# Designing an antibody Fv against the ascorbate-specific PTS system EIIA component

Target sequence: MKDLQELLSENHIKVIDYVENWKQAVEIASEPLIKENLISHIYVENMISSVQDNGPYMVLTDYFALMHAKPGEGVNQQSMSLLVTRNEIDLEGKPVKIFLILAAEDSQSHLKGLQDVIAIFMDKNKYQTILNGQKKDIIELFN

Starting Fv, numbered sequentially along each chain: VH: QVQLQHSGGGLEQPGGSLRISCAASGFTSSPLISSWVRQAPGKGLQWVSTIYEDIGFAHYADSVRGRFTVSRDTSKNMVYLQMNSLRVEDTALYYCVKHRRRLEFWGQGTLVTVSS VL: DIQMTQSPATLSVSPGETVTLSCRASQSISRYVAWYRHKAGQAPMILVSGASKRASGAPARFSGSGYGTEFTLTITSLQSEDFAVYYCLQDFAFPFTFGQGTKVEVK

The two are predicted to dock like this:
Amino acid sequence: MKDLQELLSENHIKVIDYVENWKQAVEIASEPLIKENLISHIYVENMISSVQDNGPYMVLTDYFALMHAKPGEGVNQQSMSLLVTRNEIDLEGKPVKIFLILAAEDSQSHLKGLQDVIAIFMDKNKYQTILNGQKKDIIELFN
Amino acid sequence: QVQLQHSGGGLEQPGGSLRISCAASGFTSSPLISSWVRQAPGKGLQWVSTIYEDIGFAHYADSVRGRFTVSRDTSKNMVYLQMNSLRVEDTALYYCVKHRRRLEFWGQGTLVTVSS
Amino acid sequence: DIQMTQSPATLSVSPGETVTLSCRASQSISRYVAWYRHKAGQAPMILVSGASKRASGAPARFSGSGYGTEFTLTITSLQSEDFAVYYCLQDFAFPFTFGQGTKVEVK
Repeated sequence: MKDLQELLSENHIKVIDYVENWKQAVEIASEPLIKENLISHIYVENMISSVQDNGPYMVLTDYFALMHAKPGEGVNQQSMSLLVTRNEIDLEGKPVKIFLILAAEDSQSHLKGLQDVIAIFMDKNKYQTILNGQKKDIIELFN
Repeated sequence: QVQLQHSGGGLEQPGGSLRISCAASGFTSSPLISSWVRQAPGKGLQWVSTIYEDIGFAHYADSVRGRFTVSRDTSKNMVYLQMNSLRVEDTALYYCVKHRRRLEFWGQGTLVTVSS
Repeated sequence: DIQMTQSPATLSVSPGETVTLSCRASQSISRYVAWYRHKAGQAPMILVSGASKRASGAPARFSGSGYGTEFTLTITSLQSEDFAVYYCLQDFAFPFTFGQGTKVEVK
């Protein structure tokens, strides 16, 4: 099982006071993964298109979106990135402040560590730390 | 033409296990999510679980969390519901539901009966 | 959890009538409501999604409206197959929840 710290290292976690819209949020959240050549801009385009074509199906609970697209295309290596915004962003009628990017190489390999990461977001106390805490506190959740 | 074929189901004792499945055909694009919805005799519709087919992440209703596991095999266009620690209140007609864009497709359902 | 409350519980009407069914959410859910017709012995049929978007294959006599907490389904000129149970569903947030149903029956 992959270490949670390996999936969401400090460089893959951003906390930003203001982001203009959900497309910008996806782009900002994806920047570390693109810089590290883990995904390409095609994958970012695919995530945006999926919302436009299918609506905000990836919003799991209040303020939390699991941003993803079809595995493989534009994905060089399984990876995750987390953006937390202080402002509430409208994602096609659903309010979001937490953008978790998930990139999977294929349908089978993306299961590694995903449930463990998502379980942190489903824990009420840990979720409040993600919503309202400092970047240092958020990073500690994935150690 | 989209078709959802149910299989499995039947009678089981409380505490037992059962696996039901749903085979999909006729989709022009792969579904994004699949859900199980059930209807107990004389009751309304109740959401049971949803799986994101592309990434395999699943959500569960509180009444089944820890007892039921949804899974999929994308190569076979199959979705499964593994039901463990069955209770009498799990007796219901279980529907497979698939979603792509604004369309929802329902199978005809499979009956699960839990009684001693 | 978001509760969906349907009214009326039962509606007795004649063929050809126009009816309106109501669904109320316990919190704002934007447009994220779907409506289903469920005839005994058949799978539920989607009629409307996104509050007002008629589903492919749904008859033109069905229309939906609403935003926020109050939603309606209107059936113009009821046909024999419309005597069934109708459910609203919120797909705004997990857990997805259905209303308790409205039974539309022959007067």

All structures and effects on binding here are a model's predictions, not measurements.

## Design 1

Q: Heavy-chain I55 packs against target L66, H68 and L102, and light-chain F92 against target K94 and P95. What do heavy-chain I55T and light-chain F92Y do?

A: The predicted effect is strongly negative, so the starting design remains the reference, the best so far. Y92 keeps the old contacts, but T55 only grazes the target. A smaller, polar side chain probably suits this leucine-rich patch poorly.

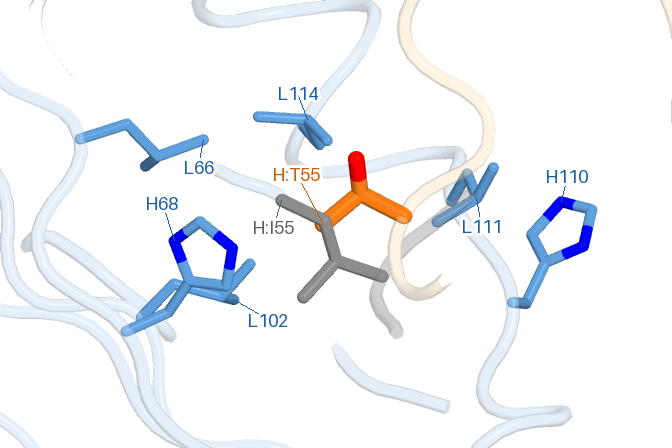
Heavy-chain I55T near target L66, H68 and L102, with the old side chain gray, the new one orange and target residues blue. Dashes in these pictures mark polar contacts in a single prediction; the text follows the consensus of the predictions, so the two can differ.

## Design 2

Q: Heavy-chain F57 lies against target L60 and I118, near heavy-chain I55, while light-chain S30 touches target G93. What follows from heavy-chain I55S and F57S with light-chain S30G?

A: This design is far inferior by the score and cannot be placed confidently on the target. Losing two hydrophobic side chains is a plausible cause.

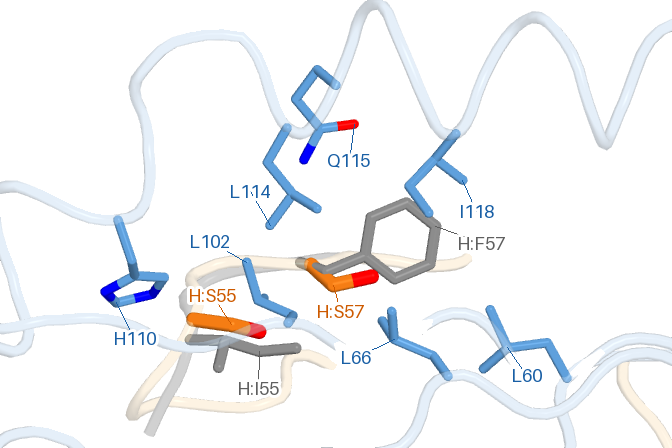
Heavy-chain I55S and F57S, laid onto the reference pose, near target L60, L66, L102 and I118.

## Design 3

Q: Light-chain Y32 packs against target P56 and E92 through K94, and hydrogen-bonds to the E92 backbone. Light-chain S30 touches target G93. How do light-chain S30N and Y32F fare?

A: The predicted effect is positive, and both changes enter the reference. N30 hydrogen-bonds to the target G93 backbone, while F32 keeps most of the ring's packing. The new bond may help offset the lost hydroxyl bond and a lost salt bridge between light-chain R31 and target E92.

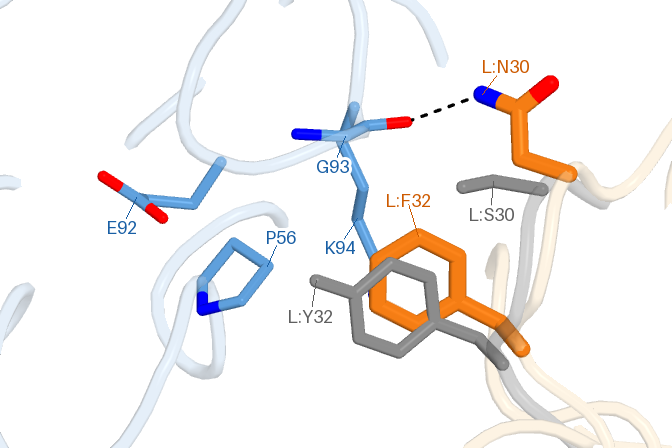
Light-chain Y32F and S30N beside target P56, E92, G93 and K94.

## Design 4

Q: In the light chain, R31 hydrogen-bonds to the target E92 backbone, F92 packs against target K94 and P95, and A93 grazes target D62. What about R31N, F92Q and A93Y?

A: By the score, the result is far inferior. Y93 reaches target D62, but N31 loses steady contact and Q92 only brushes the target. Weakening two holds on one target segment probably outweighs the gains.

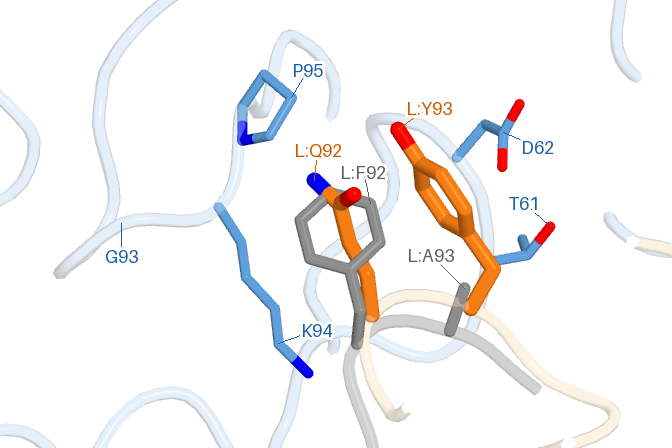
Light-chain F92Q and A93Y near target D62, K94 and P95.

## Design 5

Q: Heavy-chain Y52 packs against target Y57, M58 and L60 and hydrogen-bonds to the Y57 backbone. Heavy-chain R101 pairs with target D53, and light-chain A93 grazes target D62. What do heavy-chain Y52D and R101K with light-chain A93L bring?

A: This design is superior by the score and becomes the reference. D52 hydrogen-bonds to target H68, K101 makes a backbone hydrogen bond with target N54, and L93 packs against target T61 and D62. Heavy-chain D54 trades its bond to target H68 for a salt bridge with K70, and heavy-chain R102 bonds to the target Q52 and D53 backbone. This wider polar network may explain the gain, though no change is isolated.

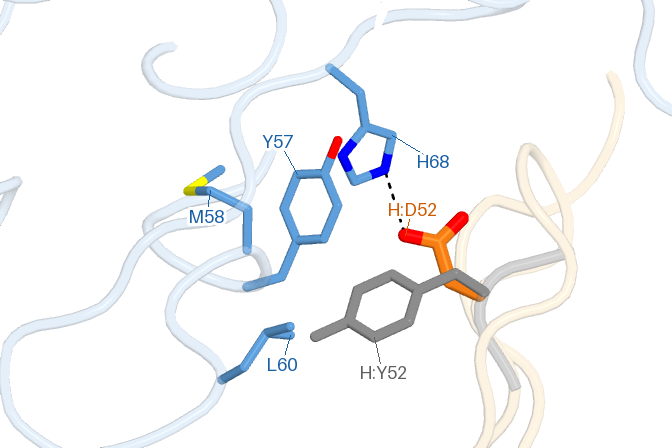
Heavy-chain Y52D among target Y57, M58, L60 and H68.

## Design 6

Q: Heavy-chain S30 grazes target K70, heavy-chain F57 packs against target L60 and I118, and light-chain F94 brushes target V59 and L60. What happens with heavy-chain S30P and F57L plus light-chain F94Y?

A: The predicted effect is neutral, and the reference stays. L57 keeps only target L60, P30 makes no steady contact, and Y94 remains marginal. Heavy-chain I55 gains target H110, perhaps balancing losses such as the salt bridge to target K70.

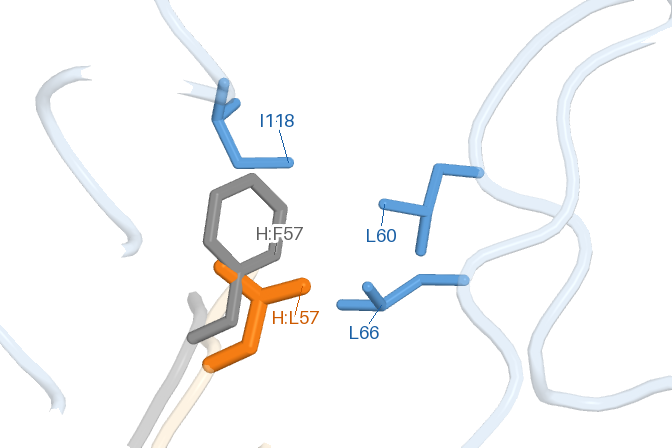
Heavy-chain F57L near target L60, L66 and I118.

## Design 7

Q: Heavy-chain L32 packs against target N54 and Y57, and light-chain F32 against target P56, G93 and K94. How do heavy-chain L32I and light-chain F32V compare?

A: They are inferior by the score. I32 loses target N54 and V32 loses target P56. Valine is probably too short to span the surface the ring covers.

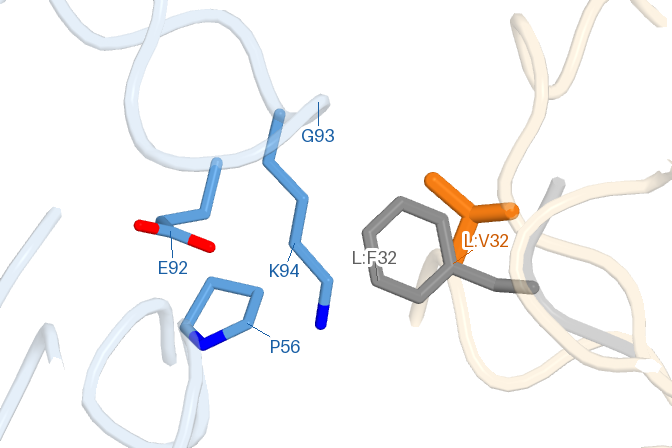
Light-chain F32V near target P56, G93 and K94.

## Design 8

Q: Heavy-chain D52 hydrogen-bonds to target H68, and light-chain R31 to the target E92 backbone. What comes of heavy-chain D52G and light-chain R31K?

A: The predicted effect is negative. G52 has no steady contact, and K31 only grazes target E92. Heavy-chain D54 takes over target H68 but gives up K70 and P71, so one aspartate apparently cannot do the work of two.

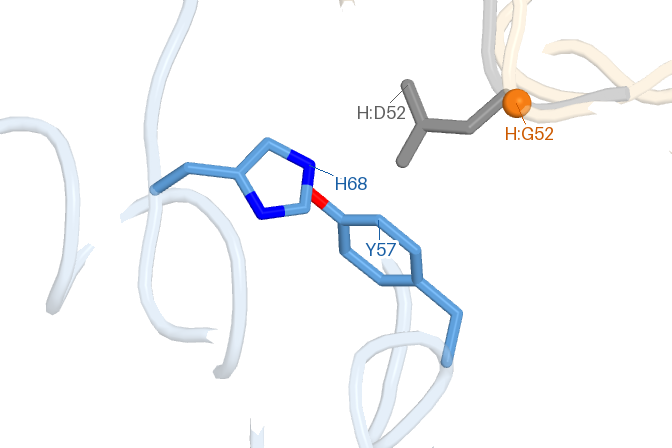
Heavy-chain D52G near target Y57 and H68.

## Design 9

Q: Heavy-chain L32 lies against target N54 and Y57, and light-chain F32 covers target P56, G93 and K94. What do heavy-chain L32F and light-chain F32I do?

A: The pair is inferior by the score. Heavy-chain F32 loses target Y57, though other binder residues pick it up, and backbone bonds to target Q52 through N54 disappear. Light-chain I32, like valine, misses target P56, again suggesting that a ring fits better.

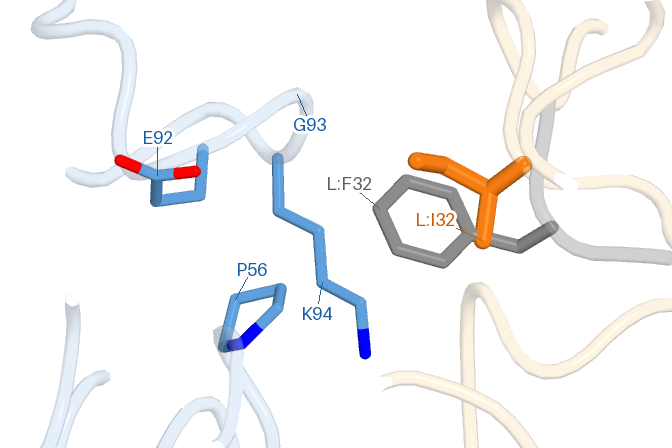
Light-chain F32I beside target P56, G93 and K94.

## Design 10

Q: Heavy-chain I55 and F57 cover the target's leucine-rich patch, while light-chain N30 and F92 hold target G93 through P95. What follows from heavy-chain I55T and F57V with light-chain N30W and F92E?

A: A strongly negative effect is predicted, with no reliable pose. Disturbing both sites may be too much, but the four changes cannot be separated.

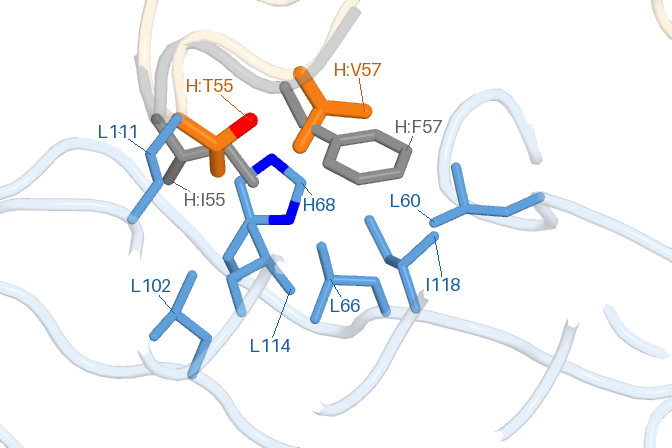
Heavy-chain I55T and F57V near target L60, L66, L102 and I118.

## Design 11

Q: Heavy-chain D54 forms a salt bridge with target K70 and packs against P71. Light-chain F94 brushes target V59 and L60. How do heavy-chain D54T and light-chain F94N fare?

A: The predicted effect is negative. N94 gains a hydrogen bond to the target L60 backbone, but uncharged T54 only skims the target. Losing the charge pair, along with backbone bonds to target Q52 through N54, probably costs more.

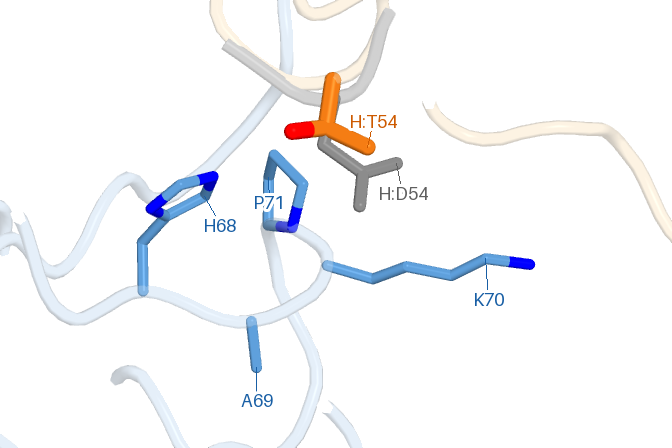
Heavy-chain D54T near target H68, K70 and P71.

## Design 12

Q: Heavy-chain L32 packs against target N54 and Y57, and heavy-chain R100 grazes N54. Light-chain F32 and F92 cover target P56 and G93 through P95. What about heavy-chain L32S and R100K with light-chain F32Y and F92W?

A: By the score, this design is far inferior. Both new rings stay packed and K100 remains marginal, but S32 has no steady contact. The lost packing on target N54 and Y57 is the likeliest cause.

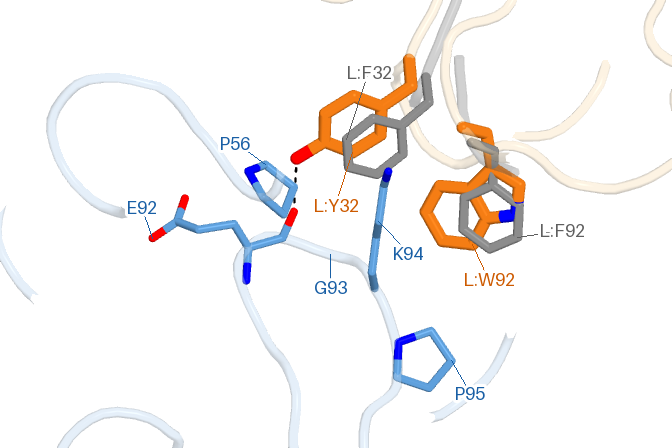
Light-chain F32Y and F92W near target P56, E92, K94 and P95.

## Design 13

Q: Heavy-chain S30 grazes target K70, and heavy-chain I33 packs against target Y57. Light-chain N30 bonds to target G93, and light-chain F92 rests on target K94 and P95. What do heavy-chain S30P and I33L with light-chain N30D and F92W bring?

A: The design is about level by the score, and the reference stays. P30 and L33 keep the old contacts, D30 loses the hydrogen bond, and W92 adds packing on target G93. Tryptophan seems tolerated, which points to the other changes in design 12.

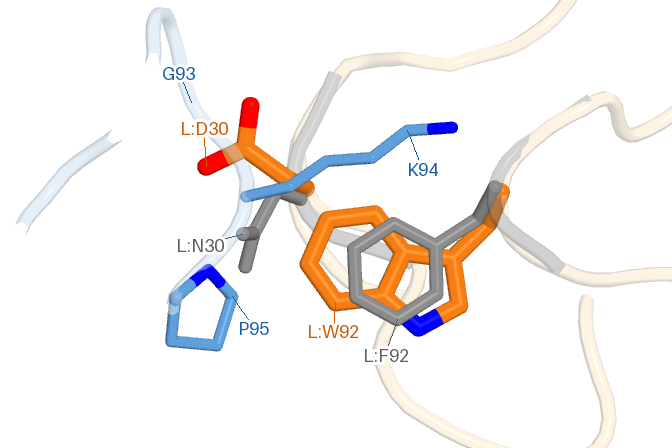
Light-chain F92W and N30D beside target G93, K94 and P95.

## Design 14

Q: In the heavy chain, S30 grazes target K70, L32 packs against target N54 and Y57, F57 meets target L60 and I118, and R100 brushes target N54. What happens with S30P, L32I, F57L and R100V?

A: The predicted effect is positive, and all four join the reference. I32 keeps both contacts, L57 keeps target L60, and P30 and V100 contribute little contact. Heavy-chain I55 gains packing and a backbone bond with target H110, while heavy-chain D54 packs against target K70 without a salt bridge. Design 6 shows similar shifts without improving, so the contacts do not explain this gain.

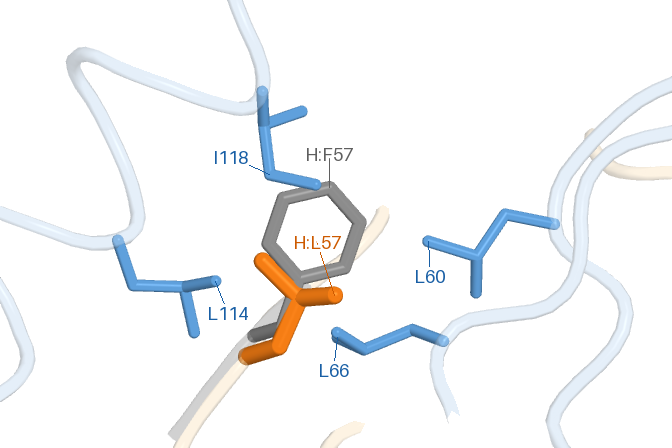
Heavy-chain F57L near target L60, L66, L114 and I118.

## Design 15

Q: Heavy-chain H59 packs against target L60, and light-chain L93 against target T61 and D62. How do heavy-chain H59F and light-chain L93V compare?

A: The predicted effect is neutral, leaving the reference in place. F59 keeps target L60, while the shorter V93 reaches only target T61. Both positions seem to allow some variation.

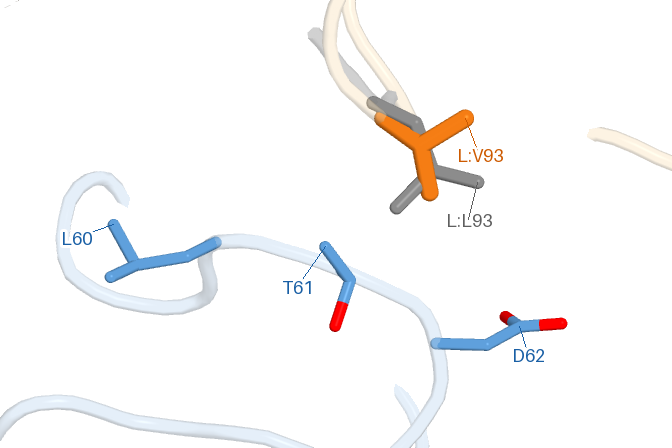
Light-chain L93V near target L60, T61 and D62.

## Design 16

Q: Heavy-chain I32 packs against target N54 and Y57, and heavy-chain L57 against target L60. Light-chain F32 and F92 cover target P56 and G93 through P95. What comes of heavy-chain I32N and L57M with light-chain F32G and F92Q?

A: The result is far inferior by the score. N32 keeps its contacts and M57 adds target L66, L114 and I118, but heavy-chain I55 loses target L66 and H110. G32 has no steady contact, and Q92 keeps only target K94. Removing both light-chain rings probably dominates.

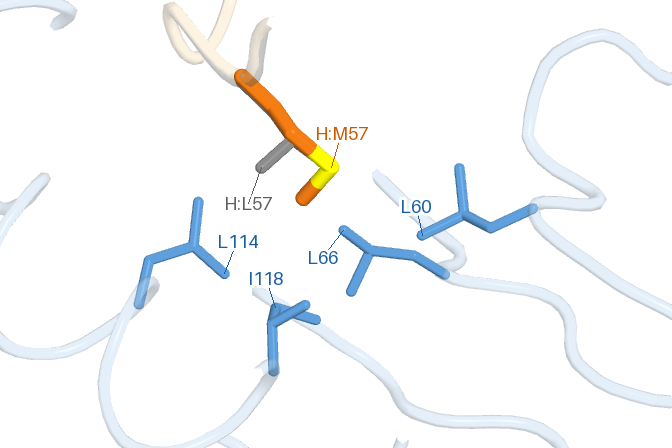
Heavy-chain L57M among target L60, L66, L114 and I118.

## What the predictions favor

Design 14 is the best overall, far superior to the start by the score, with a confidently predicted interface. It carries heavy-chain S30P, L32I, Y52D, F57L, R100V and R101K, and light-chain S30N, Y32F and A93L.

Final sequence: VH: QVQLQHSGGGLEQPGGSLRISCAASGFTSPPIISSWVRQAPGKGLQWVSTIDEDIGLAHYADSVRGRFTVSRDTSKNMVYLQMNSLRVEDTALYYCVKHVKRLEFWGQGTLVTVSS VL: DIQMTQSPATLSVSPGETVTLSCRASQSINRFVAWYRHKAGQAPMILVSGASKRASGAPARFSGSGYGTEFTLTITSLQSEDFAVYYCLQDFLFPFTFGQGTKVEVK

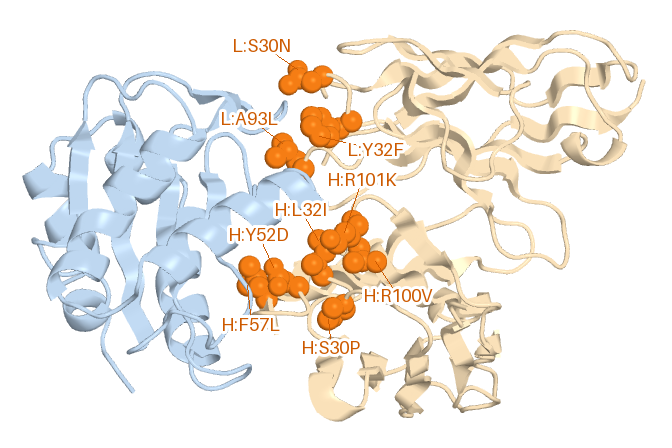
The final complex, with the target pale blue, the binder pale orange and side chains that differ from the start as orange spheres.

Since changes come in groups, these preferences are inferences. The predictions favor hydrophobic side chains at heavy-chain 55 and 57 for the target patch around L60, L66 and L102, and leucine or isoleucine at heavy-chain 32 and 33 against target Y57. Aromatic rings suit light-chain 32 and 92, over target P56, K94 and P95.

Around this packing, they favor aspartates at heavy-chain 52 and 54 facing target H68 and K70, and basic residues at heavy-chain 101 and 102 near target D53 and E92. Light-chain N30 and R31 supply hydrogen bonds to the target G93 and E92 backbone.

They disfavor small polar residues at heavy-chain 55, serine at heavy-chain 32, removing either aspartate, and replacing either light-chain ring with a non-aromatic side chain.